The target was a P-II family nitrogen regulator from a Gammaproteobacteria bacterium.

Target sequence: MADKENIMVFCKITAIIRPEKLEAVEDVLKQKKVRGMTVSKVKGFGEYANFYTSDWLCTHVRVEVFAEAERGEEYAAAIMQAAYTGVEGDGIVAVSPVQSVYHVRLQKKCDRQPC

Starting minibinder sequence: SRRGHYTFTIQLFAPEEDDPDGELHLKETYVVRSEDRGLWNRFDAALDRLLEEGKYKKYNLTYHVEWD

This is the structural model for those sequences.
């Protein structure tokens, strides 16, 4: 069993940021040659949003990006800077290891960059 | 295409009609190519109107975007 096949190649960057900063984050990711991102928004009043979770889930967007593991900290810093206002509630950025990424349409495992 | 284009996969999650305060379920998926990076905003605006009209109490709009 080759040791290199067990090395973490990918990471996921998850950012909870103000909606008005989304375009700035998109611009930074495009500049960094990231090929895409996933954005989630929750709207409306609900039990989950107001009683049990941070107000951020109702007022913020969640951005998710898969990337090469070695680029994770760089992308997180770029997102953090792009989303910065200095006001309480700016949000968070987290970097998580990802063991494998598969491209569903191409039916293949991604081997160097997220497909 | 060699030109810069956006491919959106847009997913709407909302409660079931008979349980409007309940858990969110995937209702619709759209795959759209566009030159407008803000295409998803039209979907979001339409949903805002439905929320204001009371059809939904809540929703989640998720999109994945890829660019050339």
């Amino acid at each position: 069993m080759a040791d290199k096949e067990n090395i973490m190649v990918f990471c996921k960057i998850t950012a909870i940021i103000r909606p008005e900063k989304l375009e700035a984050v998109e611009d930074v990711l495009k500049q960094k040659k990231v090929r895409g991102m996933t954005v989630s928004k929750v709207k409306g009043f609900g039990e989950y949003a107001n009683f049990y979770t941070s107000d951020w889930l109702c007022t913020h967007v969640r951005v998710e990006v898969f990337a090469e593991a070695e680029r994770g900290e760089e992308y997180a810093a770029a997102i953090m800077q792009a989303a910065y206002t200095g006001v309480e509630g700016d949000g968070i950025v987290a970097v998580s290891p990802v063991q494998s990424v598969y491209h569903v349409r191409l039916q293949k495992k991604c081997d160097r960059q997220p497909c | 295409s060699r030109r810069g284009h956006y491919t959106f996969t847009i997913q709407l999650f909302a409660p079931e009609e008979d349980d409007p305060d309940g858990e969110l379920h995937l209702k619709e998926t759209y795959v759209v190519r566009s030159e407008d990076r803000g295409l998803w905003n039209r979907f979001d605006a339409a949903l805002d109107r439905l929320l204001e009209e009371g059809k939904y109490k809540k929703y989640n709009l998720t999109y994945h975007v890829e660019w050339d």

All structures and binding outcomes here were computed, with no affinity measurements behind them.

## Step 1: E23→Q and L51→T

What E23→Q with L51→T did to predicted binding, relative to the starting design, was essentially nothing. Binder position 23, in a loop, had no steady target contact in either form. L51, on the binder's helix, had rested against target K43 and G44, and the shorter threonine lost both contacts. Binder D44 and D48 also loosened their hold on target K43, suggesting some tolerance in this area. The starting design remained the current lead.

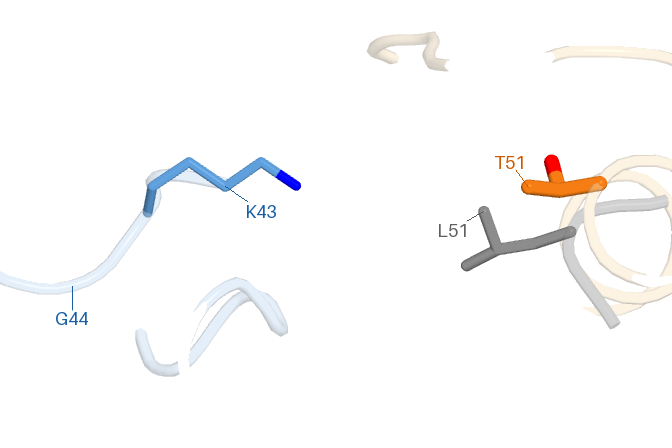
L51→T beside target K43 and G44, with the old side chain in gray, the new one in orange and target residues in blue. In every panel, a dashed line is a polar contact in that particular model; the text goes by what most predictions agree on, which may be fewer bonds.

## Step 2: T62→F and W67→F

T62→F with W67→F was worth a look because it impaired predicted binding. The variant could not be placed reliably on the target. Both positions lay in the binder's third strand, where T62 had hydrogen-bonded to target S40 and W67 had covered target L29, K30 and V34 through M37. Phenylalanine lacks both threonine's hydroxyl and tryptophan's larger ring system, so either loss could have mattered. Neither mutation was kept.

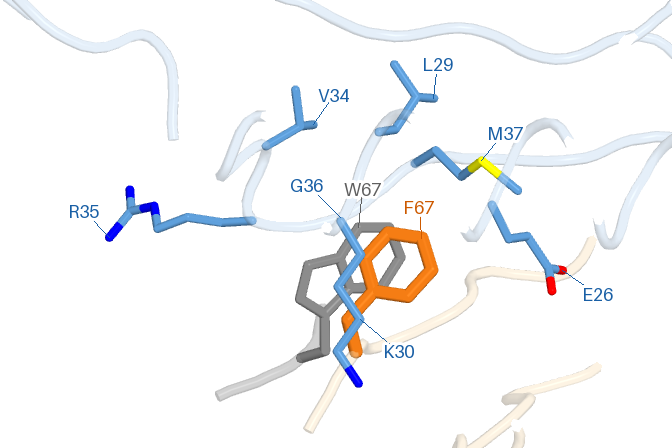
W67→F with target E26, L29, K30 and V34 through M37.

## Step 3: R37→Y and Y59→R

The predicted change in binding for R37→Y with Y59→R was a large decrease. No trustworthy complex emerged. Helix residue R37 had formed salt bridges with target E23 and D27, which tyrosine cannot do. Y59, in the third strand, had lain against target K43 and shared a backbone hydrogen bond with it, so arginine there may have brought like charges together. The pair was dropped.

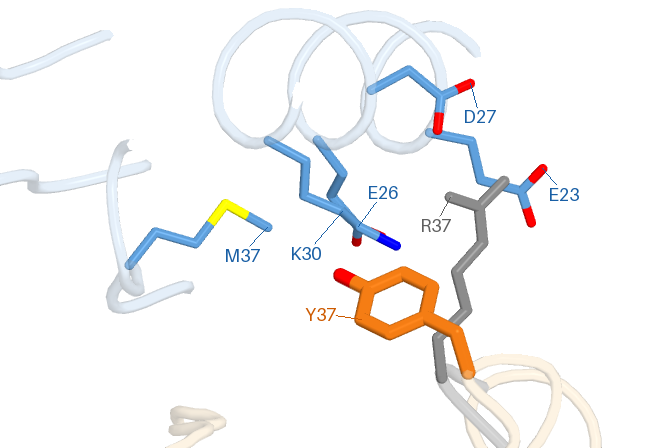
R37→Y, laid onto the earlier design's pose, with target E23, E26, D27, K30 and M37.

## Step 4: H25→K and Y63→W

It seemed from the prediction that the H25→K, Y63→W variant bound far more strongly than the current lead. Position 25, in the binder's second strand, made no steady target contact before or after. W63, in the third, kept the tyrosine's backbone hydrogen bond and side-chain contact with target V39. Elsewhere, binder R37 settled against target E23 and E26, while binder D44 lost its salt bridge to target K43. These modest shifts did not explain so large a gain. Both mutations went into the new lead.

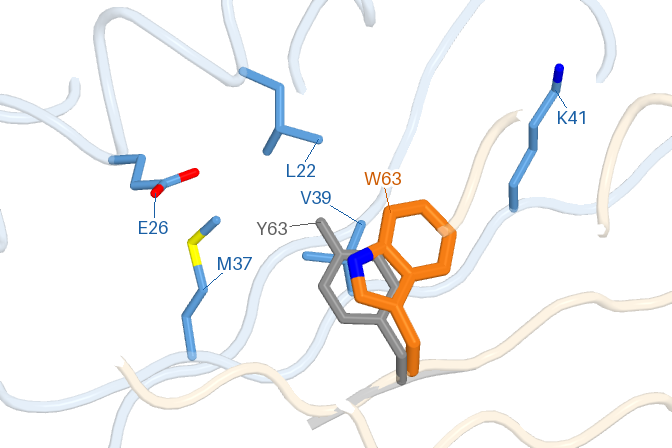
Y63→W with target L22, E26, M37, V39 and K41.

## Step 5: D21→N and D48→P

What D21→N with D48→P did to modelled binding was reduce it sharply. Binder loop position 21 stayed clear of the target. Helix residue D48 had formed a salt bridge with target K43, whereas proline made no steady contact. Proline also lacks the backbone NH that a helix uses, so lost charge and a distorted helix were both plausible causes, although D21→N could not be excluded. The lead was unchanged.

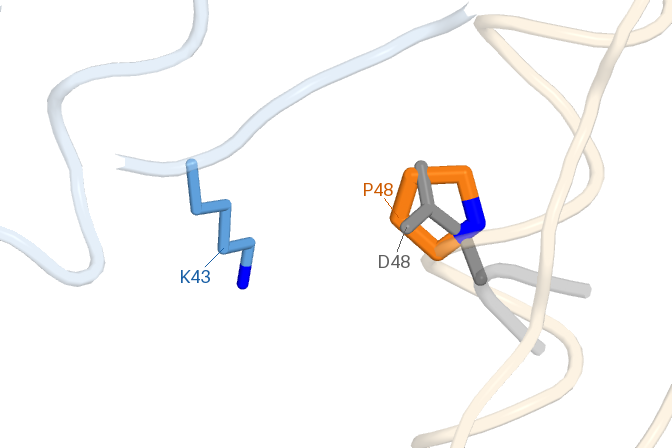
D48→P beside target K43.

## Step 6: L51→H and L61→W

L51→H with L61→W deserved attention because it severely weakened predicted binding. The model found no convincing bound arrangement. Binder L51 had contacted target K43 and G44, though losing those contacts had been tolerated in step 1. L61, in the third strand, had met target K41 only through a backbone hydrogen bond. Its side chain may have supported the binder's own fold, in a space ill suited to tryptophan. Both mutations were discarded.

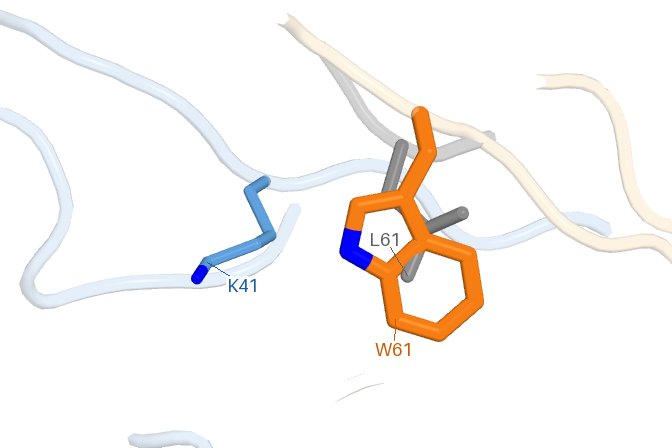
L61→W beside target K41.

## Step 7: D21→E and H64→L

For D21→E with H64→L, the computed effect on binding was a steep decrease. Binder position 21 again had no steady contact. H64, in the third strand, had hydrogen-bonded to target T38 and the backbone of target M37. Leucine, with no polar side-chain atoms, only grazed them, and binder T62 also lost its hydrogen bond to target S40. The missing histidine bonds were the likelier cause. The lead stood.

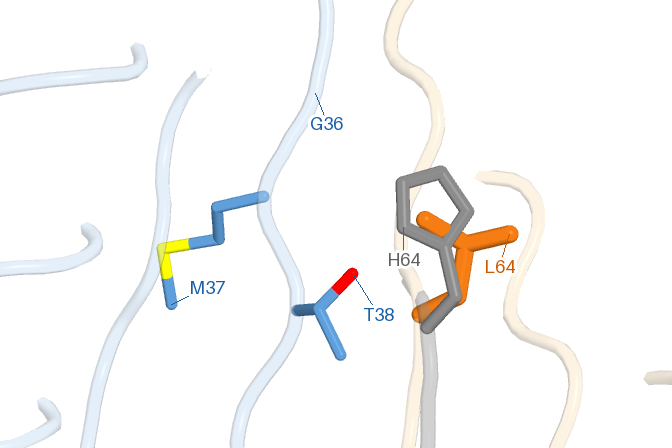
H64→L with target G36, M37 and T38.

## Step 8: R37→A and L61→A

The R37→A, L61→A variant appeared to bind much less strongly than the current lead in the prediction. Binder R37 had formed salt bridges with E23, E26 and D27 on the target's helix, and alanine reached none of them. Binder A61 kept the backbone bond to target K41, but the smaller side chain may have left a gap within the binder. Either truncation could have been costly, and neither was kept.

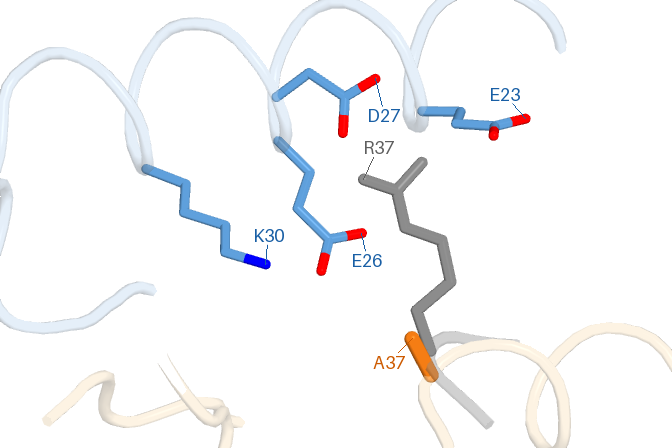
R37→A with target E23, E26, D27 and K30.

## Step 9: N60→T and W63→Y

What N60→T with W63→Y did to predicted binding was improve it. Binder T60 leaned on target V42 as asparagine had, and its branched side chain generally suits a strand better. The restored Y63 kept its contacts with target V39, touched target M37 and hydrogen-bonded to target E26, neither of which it had done at the start. Binder loop residue R2 gained contacts with target K30 and K33, though similar ones had appeared in weaker variants.

The credit could not be divided, but tryptophan at 63 was evidently not needed to stay ahead of the start. This variant became the current lead, carrying H25→K and N60→T.

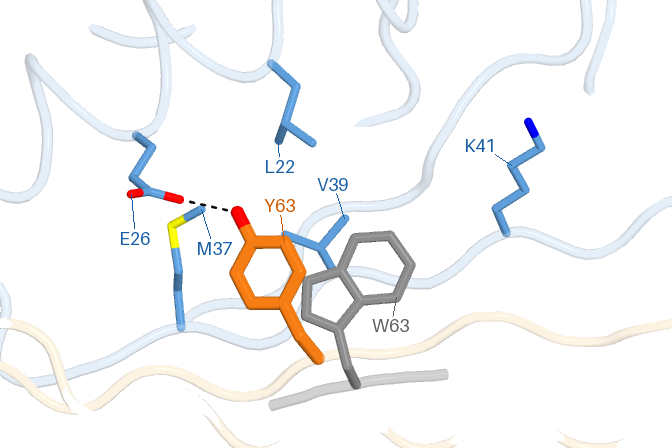
W63→Y with target L22, E26, M37, V39 and K41.

## Step 10: R37→M and Y59→F

R37→M with Y59→F was notable because it hardly moved predicted binding. Binder M37 gave up the salt bridges to target E23, E26 and D27 and instead lay against target L22 and E26. Binder F59 stayed against target K43, though without the backbone hydrogen bond. A long, flexible side chain at 37 could apparently make up for the missing charge with nonpolar contact. The lead was retained.

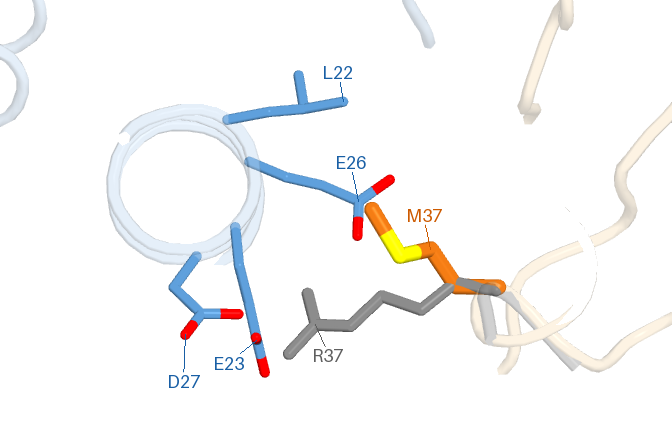
R37→M with target L22, E23, E26 and D27.

## Step 11: K58→G and L61→F

The expected change in binding for K58→G with L61→F was a large drop. The binder's placement became uncertain. Binder K58 had rested on target V42 and G44, and glycine removed that side chain while probably making the third strand more flexible. Phenylalanine added bulk at binder position 61, whose backbone had paired with target K41. Either could have unsettled the strand, and both were set aside.

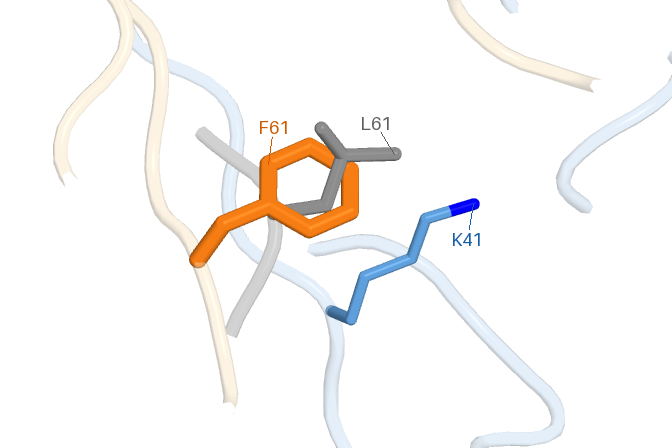
L61→F beside target K41.

## Step 12: R2→Q and H64→Q

By prediction, the R2→Q, H64→Q variant seemed to bind far more weakly than the current lead. It gave no dependable pose. Binder R2 had hydrogen-bonded to the backbone of target K30 and V34 and touched target K33, while binder H64 had bonded to target M37 and T38. Glutamine can form hydrogen bonds too, but perhaps lacked the reach of one or the ring geometry of the other. Neither mutation went forward.

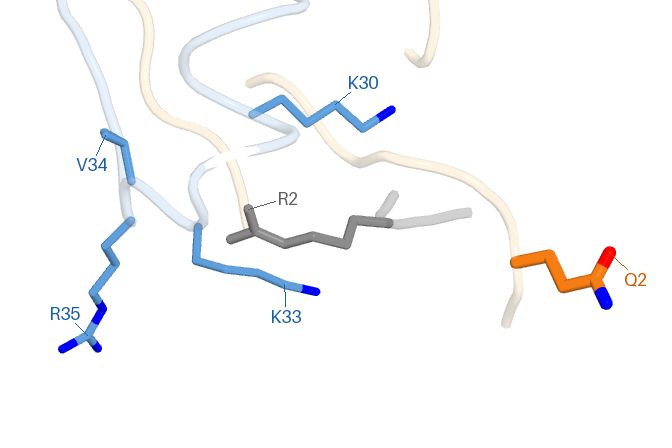
R2→Q, laid onto the earlier design's pose, with target K30, K33, V34 and R35.

## Step 13: L24→I and K57→R

What L24→I with K57→R did to computed binding was next to nothing. Binder loop position 24 had no steady target contact with either residue. R57, at the beginning of the third strand, kept lysine's backbone hydrogen bond to target F45, as might be expected for a bond that involves no side-chain atoms. The lead stayed as it was.

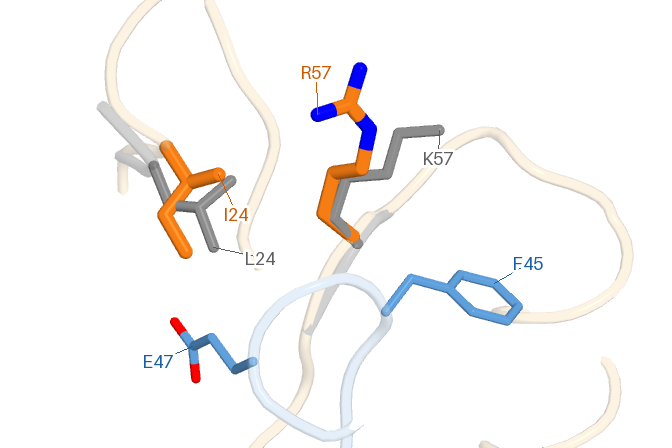
K57→R and L24→I, with target F45 and E47.

## Step 14: Q11→E and K58→Q

Q11→E with K58→Q merited a look because it left predicted binding about where it was. Position 11, in the binder's first strand, made no steady target contact before or after. Binder Q58 rested on target V42 and G44 just as lysine had, suggesting that this spot needed a side chain more than a positive charge. The pair was not adopted.

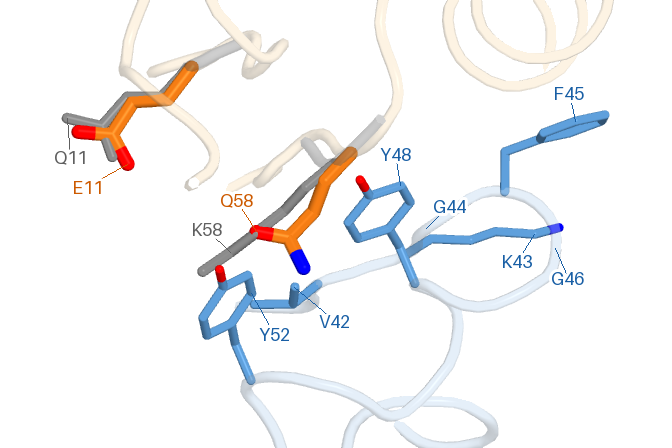
K58→Q and Q11→E, with target V42 through G46, Y48 and Y52.

## Step 15: L61→N and V65→P

For L61→N with V65→P, the modelled change in binding was a marked decrease. No credible complex was obtained. Binder L61 and V65 had paired through their backbones with target K41 and M37, respectively, and V65 had also lain against that methionine. Proline cannot donate a backbone hydrogen bond, and asparagine made position 61 polar, so both plausibly disrupted the strand pairing. The lead was unchanged.

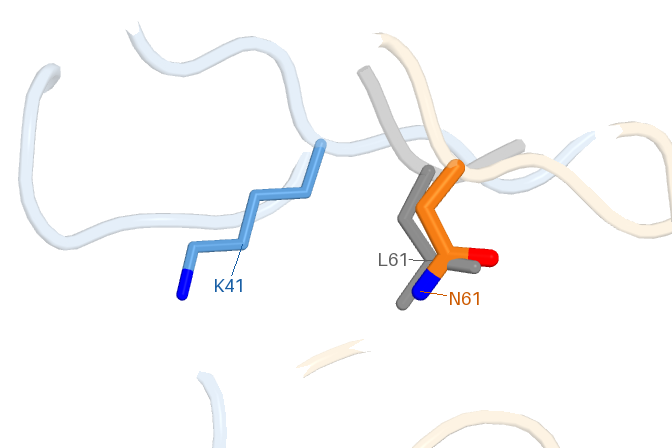
L61→N beside target K41.

## Step 16: Y6→W and R37→Y

It seemed that the Y6→W, R37→Y variant bound much less strongly in the model than the current lead. W6, in the binder's first strand, kept tyrosine's hydrogen bond and close contact with target E26. Binder Y37 lay against target L22, E23 and E26 but lost all three salt bridges. Methionine had lost them without penalty, so the rigid ring may have fitted poorly, or W6 may have carried a cost that the contacts did not show. Both were rejected.

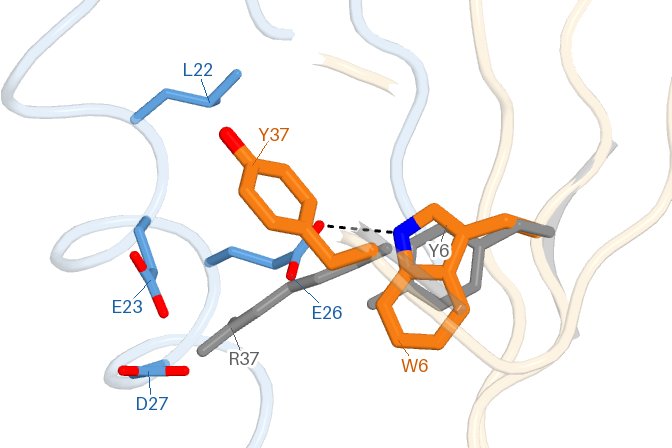
R37→Y and Y6→W, with target L22, E23, E26 and D27.

## The final design

The best design came from step 9. It differed from the start only by H25→K and N60→T, had a confidently modelled interface, and was predicted to bind far better.

Final sequence: SRRGHYTFTIQLFAPEEDDPDGELKLKETYVVRSEDRGLWNRFDAALDRLLEEGKYKKYTLTYHVEWD

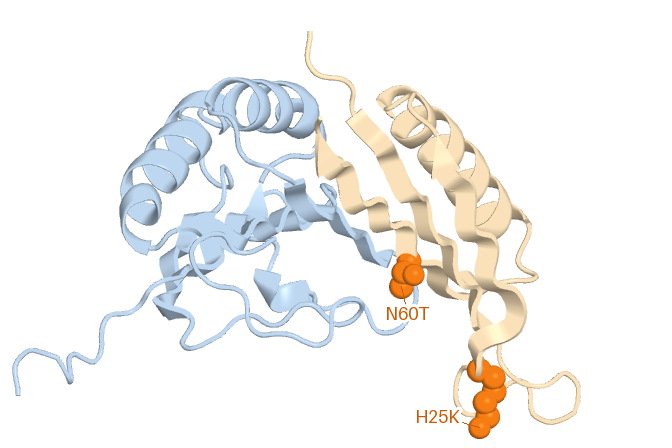
The whole final complex, with the target in pale blue, the binder in pale orange and side chains that differ from the start as orange spheres.

## What the predictions favored

The predictions favored a binder strand paired with target R35 through F45, using the backbones of binder positions 57, 59, 61, 63, 65 and 67. Along it, they favored lysine or glutamine at 58, an aromatic ring at 59, threonine at 60 and 62, leucine at 61, tyrosine at 63, hydrogen-bonding histidine at 64, valine at 65 and a broad tryptophan at 67. Because mutations came in pairs, each preference remained an inference.

On the binder's helix, position 37 suited a long, flexible arginine or methionine facing the target's acidic helix. Binder D44 and D48 complemented target K41 and K43, while binder W40, never varied, covered target L22, V39, K41 and V61. Binder R2 held the backbone of target K30 and V34, and binder Y6 met target E26. Binder K25 accompanied the largest gain without any steady target contact.

The predictions argued against proline in the helix or pairing strand, glycine at binder position 58, arginine at 59, and alanine or tyrosine at 37. Every variant that replaced binder L61 or H64 was also predicted to bind far worse.